A binder for this site on the sensory transduction regulator from Sporosarcina has to cover a chemically mixed stretch of beta sheet. Aromatic and aliphatic side chains lie among acids, bases and amides, so burying the greasy surface risks cutting a polar group off from water without giving it a partner.

The target sequence was: MINSEIFSKKLMEDDILMERTQDEDGVYFRVRQTLDYGNDVVVAVFFTNSESIVDINIFNIVQINNPAKKAELHSLLNEFNEKFRYIKFIDFDGHVAAQYSYNIEDHFNPQAVINYIGLFLNAAEKVYPALIELKKA

The starting design, an 89-residue minibinder, was: MEEIRRYLKSLGINVYDENGKKLDVKVDDLDDDEAFDIYILILMWIQRKYRQRLTEEEAKSPTLPFEVTWKYGGLTYIVTGEVPNLANR

A model of the two together, with the target as the first chain:
Amino acid sequence: MINSEIFSKKLMEDDILMERTQDEDGVYFRVRQTLDYGNDVVVAVFFTNSESIVDINIFNIVQINNPAKKAELHSLLNEFNEKFRYIKFIDFDGHVAAQYSYNIEDHFNPQAVINYIGLFLNAAEKVYPALIELKKA
Amino acid sequence: MEEIRRYLKSLGINVYDENGKKLDVKVDDLDDDEAFDIYILILMWIQRKYRQRLTEEEAKSPTLPFEVTWKYGGLTYIVTGEVPNLANR
């Protein structure tokens, strides 16, 4: 059983609903989540075609498009990245998201991905107030 | 949602029916869930592109063009735009 199928089975066993999509680059699992401040993010788990890499993303944390705020935004993201293990907060041309990638070597543990998702959603909630304060300034 | 729609309005969006006939659909015609889903697909494309090794020609370009296809409700949405090439900062 390939790793994306192992993950799909684990989601089913745990009654976790994620939309599965296959494209030319691999297999995606995604779900929209509303965080405590009422903002919506998307969790996306991606398995490459080789089934050897897992990408975990939190999309749509915030959009900050004012170029005058770029330097302060990047400094703030660097502070977050010093504070939180594993996850990286990144500015994709005004679209702030978070990501973590790792290589599956010997044995894929689907529970670890689920644990990372929970950890990363919590981190996204914790950084959101500072990002919104910067956006509104 | 306002910012997502503003971003989408800066892009090229073309919508086609099952027969390939182009429809006159604008961003303002999309409901919130449609606009959100398209926006997320664009973000997913951007993340993948920035992780790829760029060709020598791409590395010299100040921008990277994208084309994202979303199929929903029997329609095909083709969304085009550009992102900055971070290697040119």

All structures and all effects on binding were computed rather than measured. A script chose the edits and made each mutant from the running best.

In the starting model, the binder's second helix lay across the sheet, with Phe36, Ile40, Leu43 and Met44 covering the region around the target's Val42 and Phe59. The binder's first helix added contacts through Glu3 and Tyr7.

The first mutant changed Met44 to Phe, Gln47 to His and Pro84 to Tyr. Met44 had rested against the target's Tyr28 and Phe59, Gln47 against its Asn57, Phe59 and Phe92, and Pro84, in the binder's third strand, against its Asp93. In this variant, the predicted interaction was greatly weakened. No reliable bound arrangement emerged. Two new rings on the contact helix may have crowded the sheet, but no single edit could be blamed.

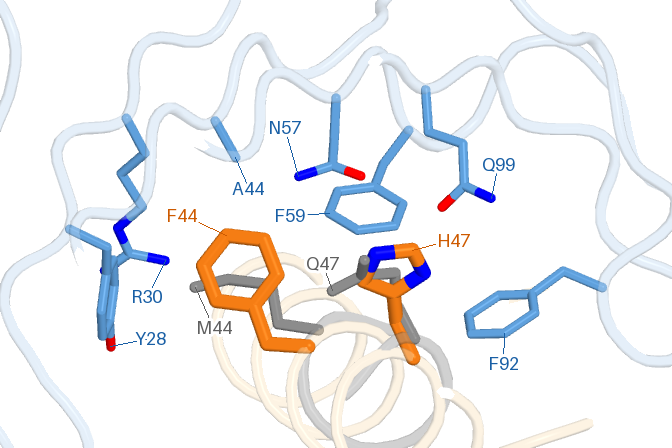
Gln47 to His and Met44 to Phe near the target's Tyr28, Asn57, Phe59 and Phe92, with old side chains gray, new ones orange and target residues blue. These views use one predicted model apiece and draw its polar contacts as dashes; the discussion ignores those that don't recur across predictions.

Glu3 to Gln neutralized a residue that lay against the target's Gln63 and formed a salt bridge with its Lys135. With this edit in place, the binder was predicted to fall far short of the running best. Gln3 only grazed the target's Asn65, and the binder's Tyr7 and Tyr39 both lost hold of the target's His95. That wider disturbance may have mattered more than the missing charge.

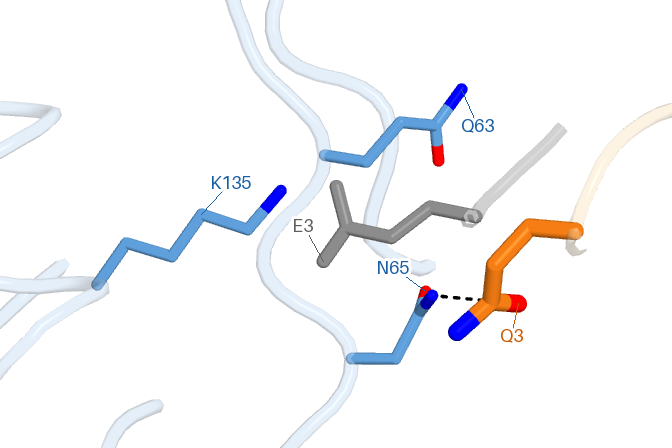
Glu3 to Gln, with the target's Gln63, Asn65 and Lys135.

Leu41 to Phe enlarged a second-helix residue that just brushed the target's Arg30. Grafting it onto the running best left the modelled grip about the same. The ring found no lasting partner, suggesting that this position lay outside the working face of the helix.

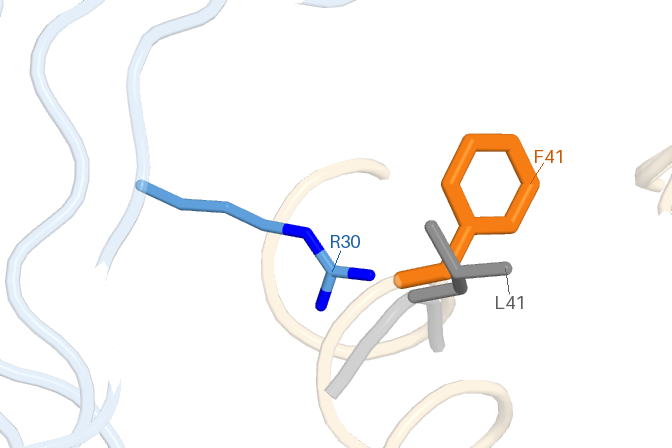
Leu41 to Phe, with the target's Arg30.

Asp37 to Glu lengthened an acid one turn earlier, also at the fringe of the target's Arg30. Once this edit was made, the binder was expected to hold on more tightly than the running best. Glu37 formed a salt bridge with that arginine, and the binder's Met44 gained contact with it too. The extra methylene probably brought the charge within reach. The edit was carried forward.

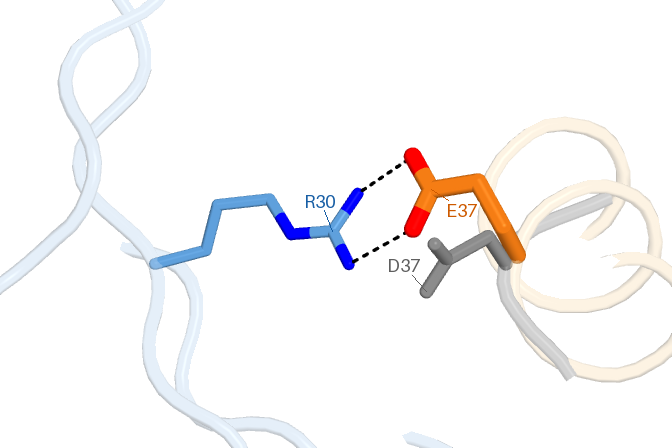
Asp37 to Glu, with the target's Arg30.

The next mutant combined Glu3 to Arg, Phe36 to Thr and Arg51 to Met. Glu3 had paired with the target's Lys135, and Phe36 had covered its Arg32 and Val42. Arg51, late in the second helix, had bridged to the target's Asp55 and hydrogen-bonded to its Gln99 and Ser101. Here, computed binding got much worse. The binder could not be placed with confidence. Charge reversal, lost aromatic surface and lost polar bonds were all plausible causes.

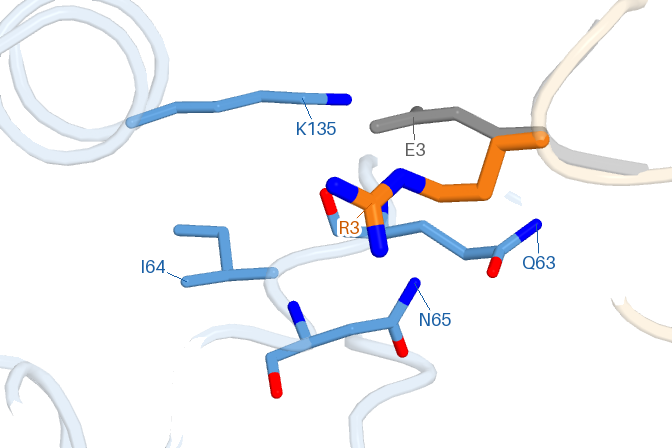
Glu3 to Arg, with the mutant laid onto the earlier design's pose beside the target's Gln63, Asn65 and Lys135.

Glu3 to Gln was then tried with Leu43 to Val and Arg51 to Asn. Glu3 and Arg51 had the partners just described, while Leu43 sat against the target's Phe59 and His95. In this variant, the modelled interaction was much weaker. The binder shifted, with Gln3 meeting the target's Asn65 and Val43 its Phe59 and Phe92, while Asn51 made no stable contact. Glu3 to Gln had already been costly alone, so the harm from the two shorter side chains was uncertain.

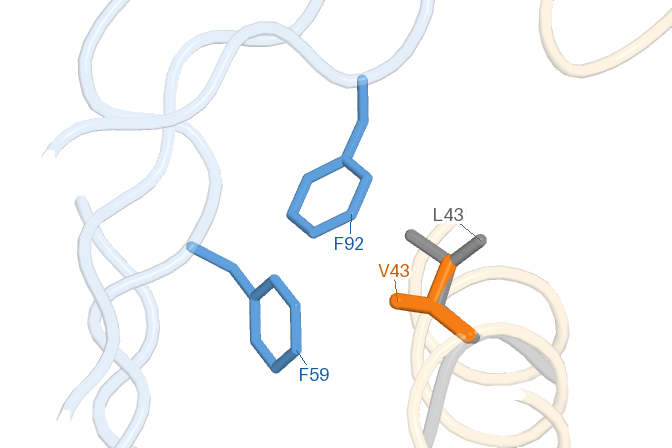
Leu43 to Val, with the old binder laid onto the new pose beside the target's Phe59 and Phe92.

Glu3 to Thr put a small, neutral side chain in place of the acid touching the target's Gln63 and Lys135. With threonine there, the binder was predicted to roughly match the running best, and Glu3 stayed. Thr3 kept the Gln63 contact without the salt bridge. Set beside the glutamine result, this suggested that fitting against Gln63 and leaving the nearby His95 contacts intact mattered more than the ion pair.

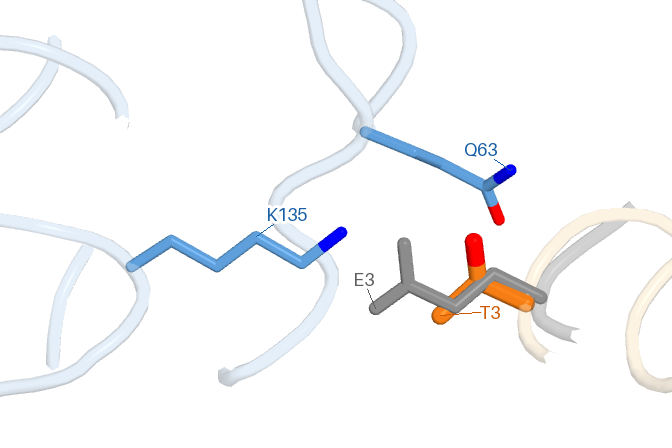
Glu3 to Thr, with the target's Gln63 and Lys135.

Tyr7 to Gln removed a first-helix ring that leaned on the target's His95. Introducing it loosened the predicted grip. Gln7 merely skimmed the target's Gln63 and Asn65, and the binder's Tyr39 lost both its packing and its hydrogen bond with His95. The two tyrosines seemed to hold that histidine cooperatively.

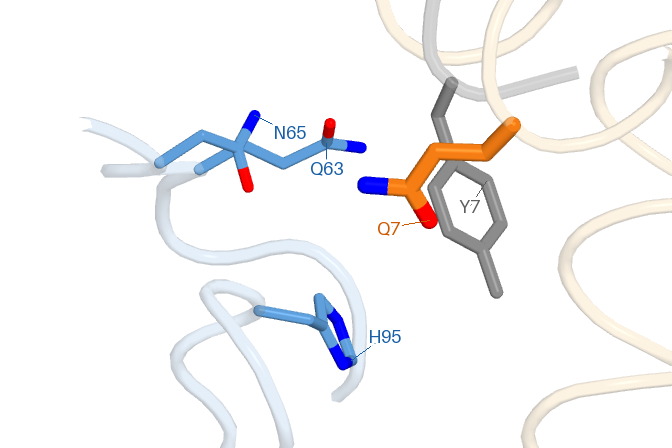
Tyr7 to Gln, with the target's Gln63, Asn65 and His95.

Ile40 to Leu moved the branch point of a side chain seated on the target's Val42. Once this was done, the binder was expected to grip more loosely than the running best. Leu40 reached the target's Arg30 and Phe59 as well as Val42, so the contacts did not explain the loss. Touching more residues need not mean fitting them better.

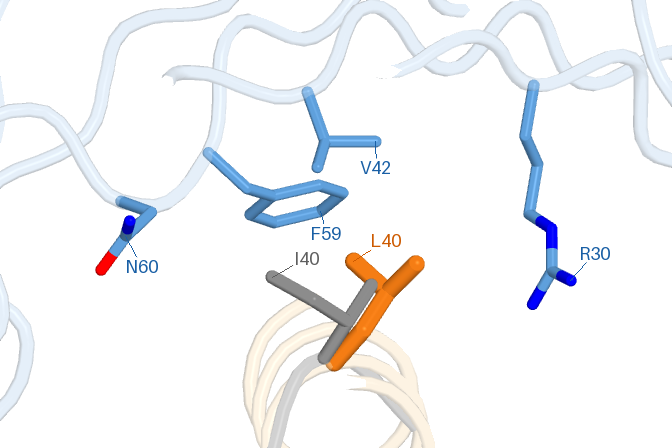
Ile40 to Leu, with the target's Arg30, Val42 and Phe59.

Gln47 to Glu added charge, with little change in shape, where the second helix met the target's Asn57, Phe59 and Phe92. For this mutant, predicted binding got better, and the edit was kept. Glu47 stayed against Asn57 and Phe59 but lay near the target's Asp55, normally an unfavorable pairing. However, the binder's Arg48 left the target's Asp23 and Asp25 to bridge to Asp55. The reorganized charge network may have outweighed the repulsion.

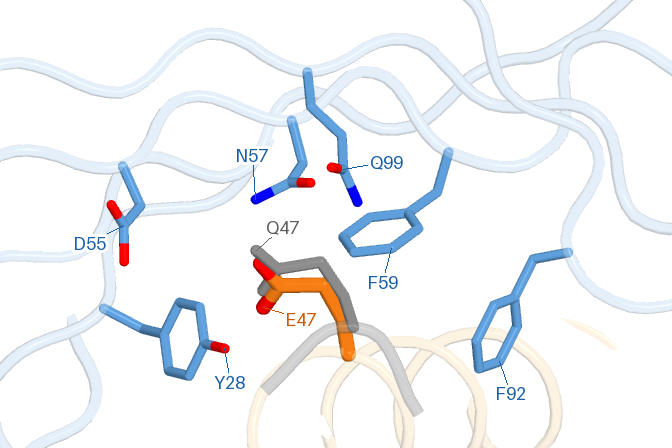
Gln47 to Glu, with the target's Asp55, Asn57, Phe59 and Phe92.

Leu75 to Lys altered a third-strand position with no persistent target contact. In this variant, the computed interaction was essentially preserved. The lysine found no target partner either, probably because it lay too far away, and the running best stood.

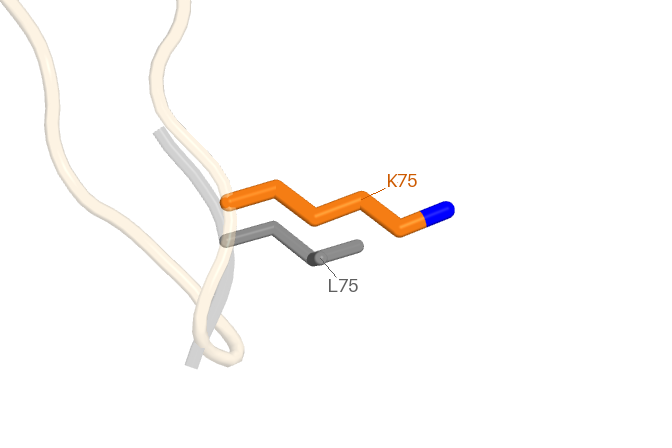
Leu75 to Lys, with no target residue close enough to draw.

Tyr50 to Arg replaced a second-helix ring lying against the target's Phe92. With arginine in place, the binder appeared in the model to be level with the running best, and the edit was not kept. Arg50 still touched Phe92 and added a hydrogen bond to the target's Gln99, while the binder's Arg48 swung from the target's Asp55 back to Asp25. Gains and losses may have cancelled.

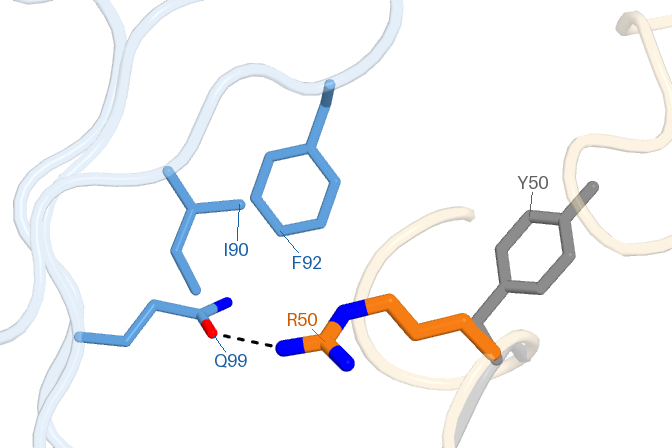
Tyr50 to Arg, with the target's Ile90, Phe92 and Gln99.

Another mutant joined Gln52 to Asn, Arg53 to Gly and Leu75 to Lys. Gln52, at the end of the second helix, had hydrogen-bonded to the target's Asp25; neither Arg53, in the following loop, nor Leu75 had a regular target partner. Grafting these onto the running best improved its predicted grip, and all three were carried forward. Asn52 kept the hydrogen bond and the others remained unengaged, so the contacts offered no explanation. Since Lys75 alone had been neutral, the helix end was the likelier source, perhaps with glycine easing the turn.

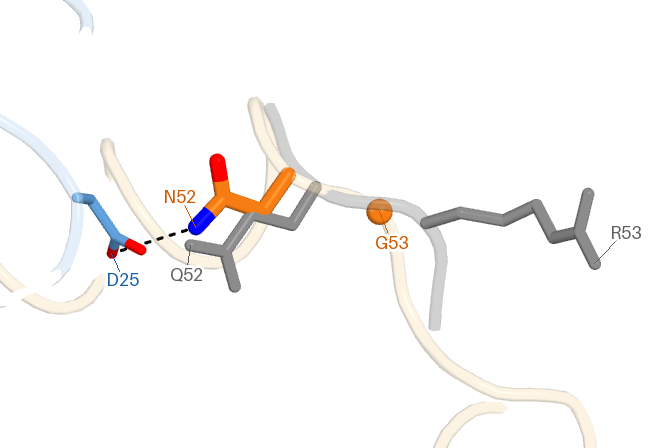
Gln52 to Asn and Arg53 to Gly, with the target's Asp25.

Leu43 to Ser, Arg48 to Tyr and Arg51 to His came together. Leu43 had covered the target's Phe59 and His95, and both arginines had bridged to its Asp55. Once these edits were made, the binder was expected to hold far more loosely than the running best. Ser43 hydrogen-bonded to His95, Tyr48 lay against the target's Asp25 and Phe46, and His51 scarcely reached its Gln99. Losing hydrophobic cover along with both salt bridges probably accounted for the drop.

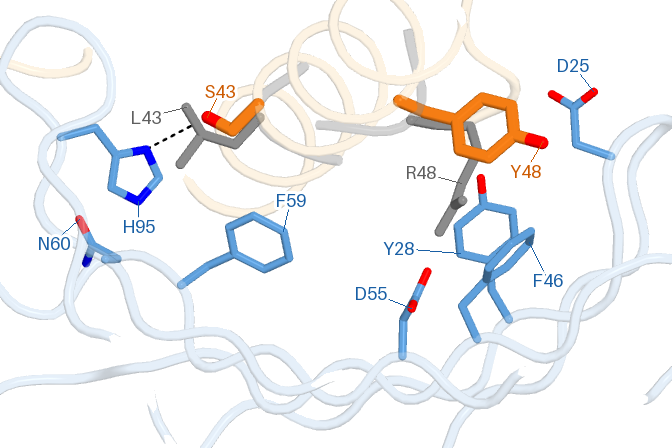
Arg48 to Tyr and Leu43 to Ser, with the target's Asp25, Phe46, Asp55, Phe59 and His95.

Glu47 to Tyr put a ring where the acid had touched the target's Asn57 and Phe59, close to its Asp55. In this case, modelled binding got worse. Tyr47 kept the packing and hydrogen-bonded to the target's Gln99, but the binder's Arg48 lost its bridge to Asp55. With either glutamine or tyrosine here that bridge was absent, suggesting that glutamate helped position the arginine.

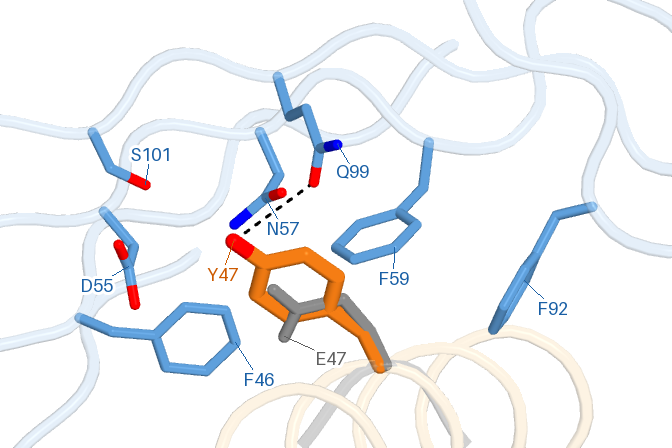
Glu47 to Tyr, with the target's Asp55, Asn57, Phe59 and Gln99.

Arg48 to Tyr, made alone, replaced a side chain that lay along the target's Phe46 and paired with its Asp55. In this variant, the predicted interaction was weakened. Tyr48 retained the Phe46 contact and hydrogen-bonded to the target's Asp25, which the binder's Asn52 released. The new bond apparently did not repay the lost salt bridge.

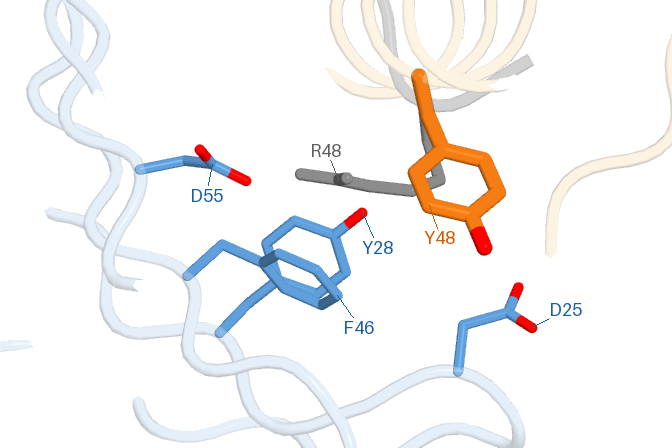
Arg48 to Tyr, with the target's Asp25, Tyr28, Phe46 and Asp55.

Phe36 to Tyr added a hydroxyl to the ring nestled among the target's Arg32, Asp40 and Val42. With it in place, the binder was predicted to underperform the running best. Tyr36 kept those neighbors and gained hydrogen bonds to the target's Asn60 and the backbone of its Asp40. Nothing in these contacts explained the decline, though stripping water from the hydroxyl may have cost more than the bonds returned.

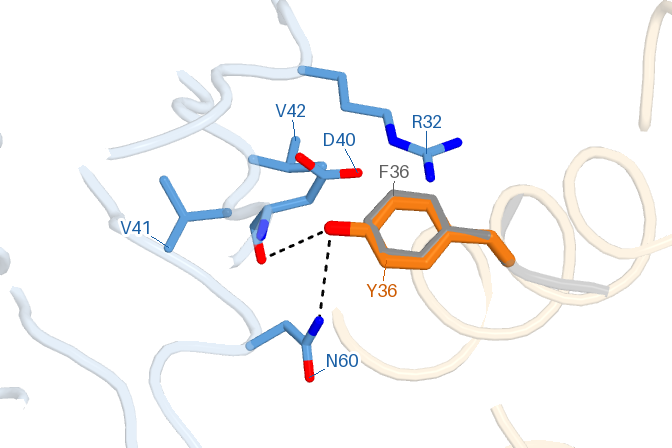
Phe36 to Tyr, with the target's Arg32, Asp40, Val42 and Asn60.

The best design overall carried Asp37 to Glu, Gln47 to Glu, Gln52 to Asn, Arg53 to Gly and Leu75 to Lys. Its predicted binding was far better than that of the starting design, and its interface was modelled with confidence.

Its sequence was: MEEIRRYLKSLGINVYDENGKKLDVKVDDLDDDEAFEIYILILMWIERKYRNGLTEEEAKSPTLPFEVTWKYGGKTYIVTGEVPNLANR

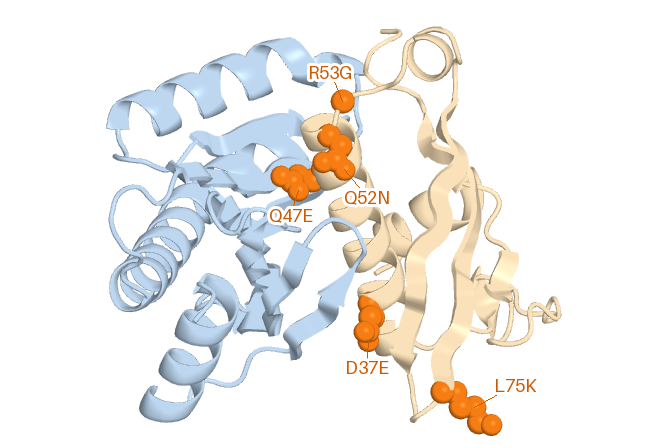
The whole final complex, with the target pale blue, the binder pale orange and the side chains that differ from the start as orange spheres.

Taken together, the predictions favored a helix with a hydrophobic middle and matched charges at either end. In the middle, the binder's Phe36, Ile40, Leu43 and Met44 covered the target's Val42 and Phe59. Phenylalanine was preferred to tyrosine at 36 and isoleucine to leucine at 40; positions 43 and 44 were changed only alongside others. At one end, the binder's Asp33 and the longer acid Glu37 met the target's Arg32 and Arg30. At the other, its Arg48 and Arg51 converged on the target's Asp55, apparently helped by an acid at binder position 47.

The predictions also favored keeping the binder's Tyr7 and Tyr39 around the target's His95, with glutamate or threonine, but not glutamine, at binder position 3. Binder positions 41, 50 and 75 tolerated the replacements tried. The changes to avoid were tyrosine at 47 or 48, loss of the ring at 7, and combinations that trimmed the hydrophobic face while removing Arg51. An added hydrogen bond or a wider spread of contacts was not enough, by itself, to raise predicted binding.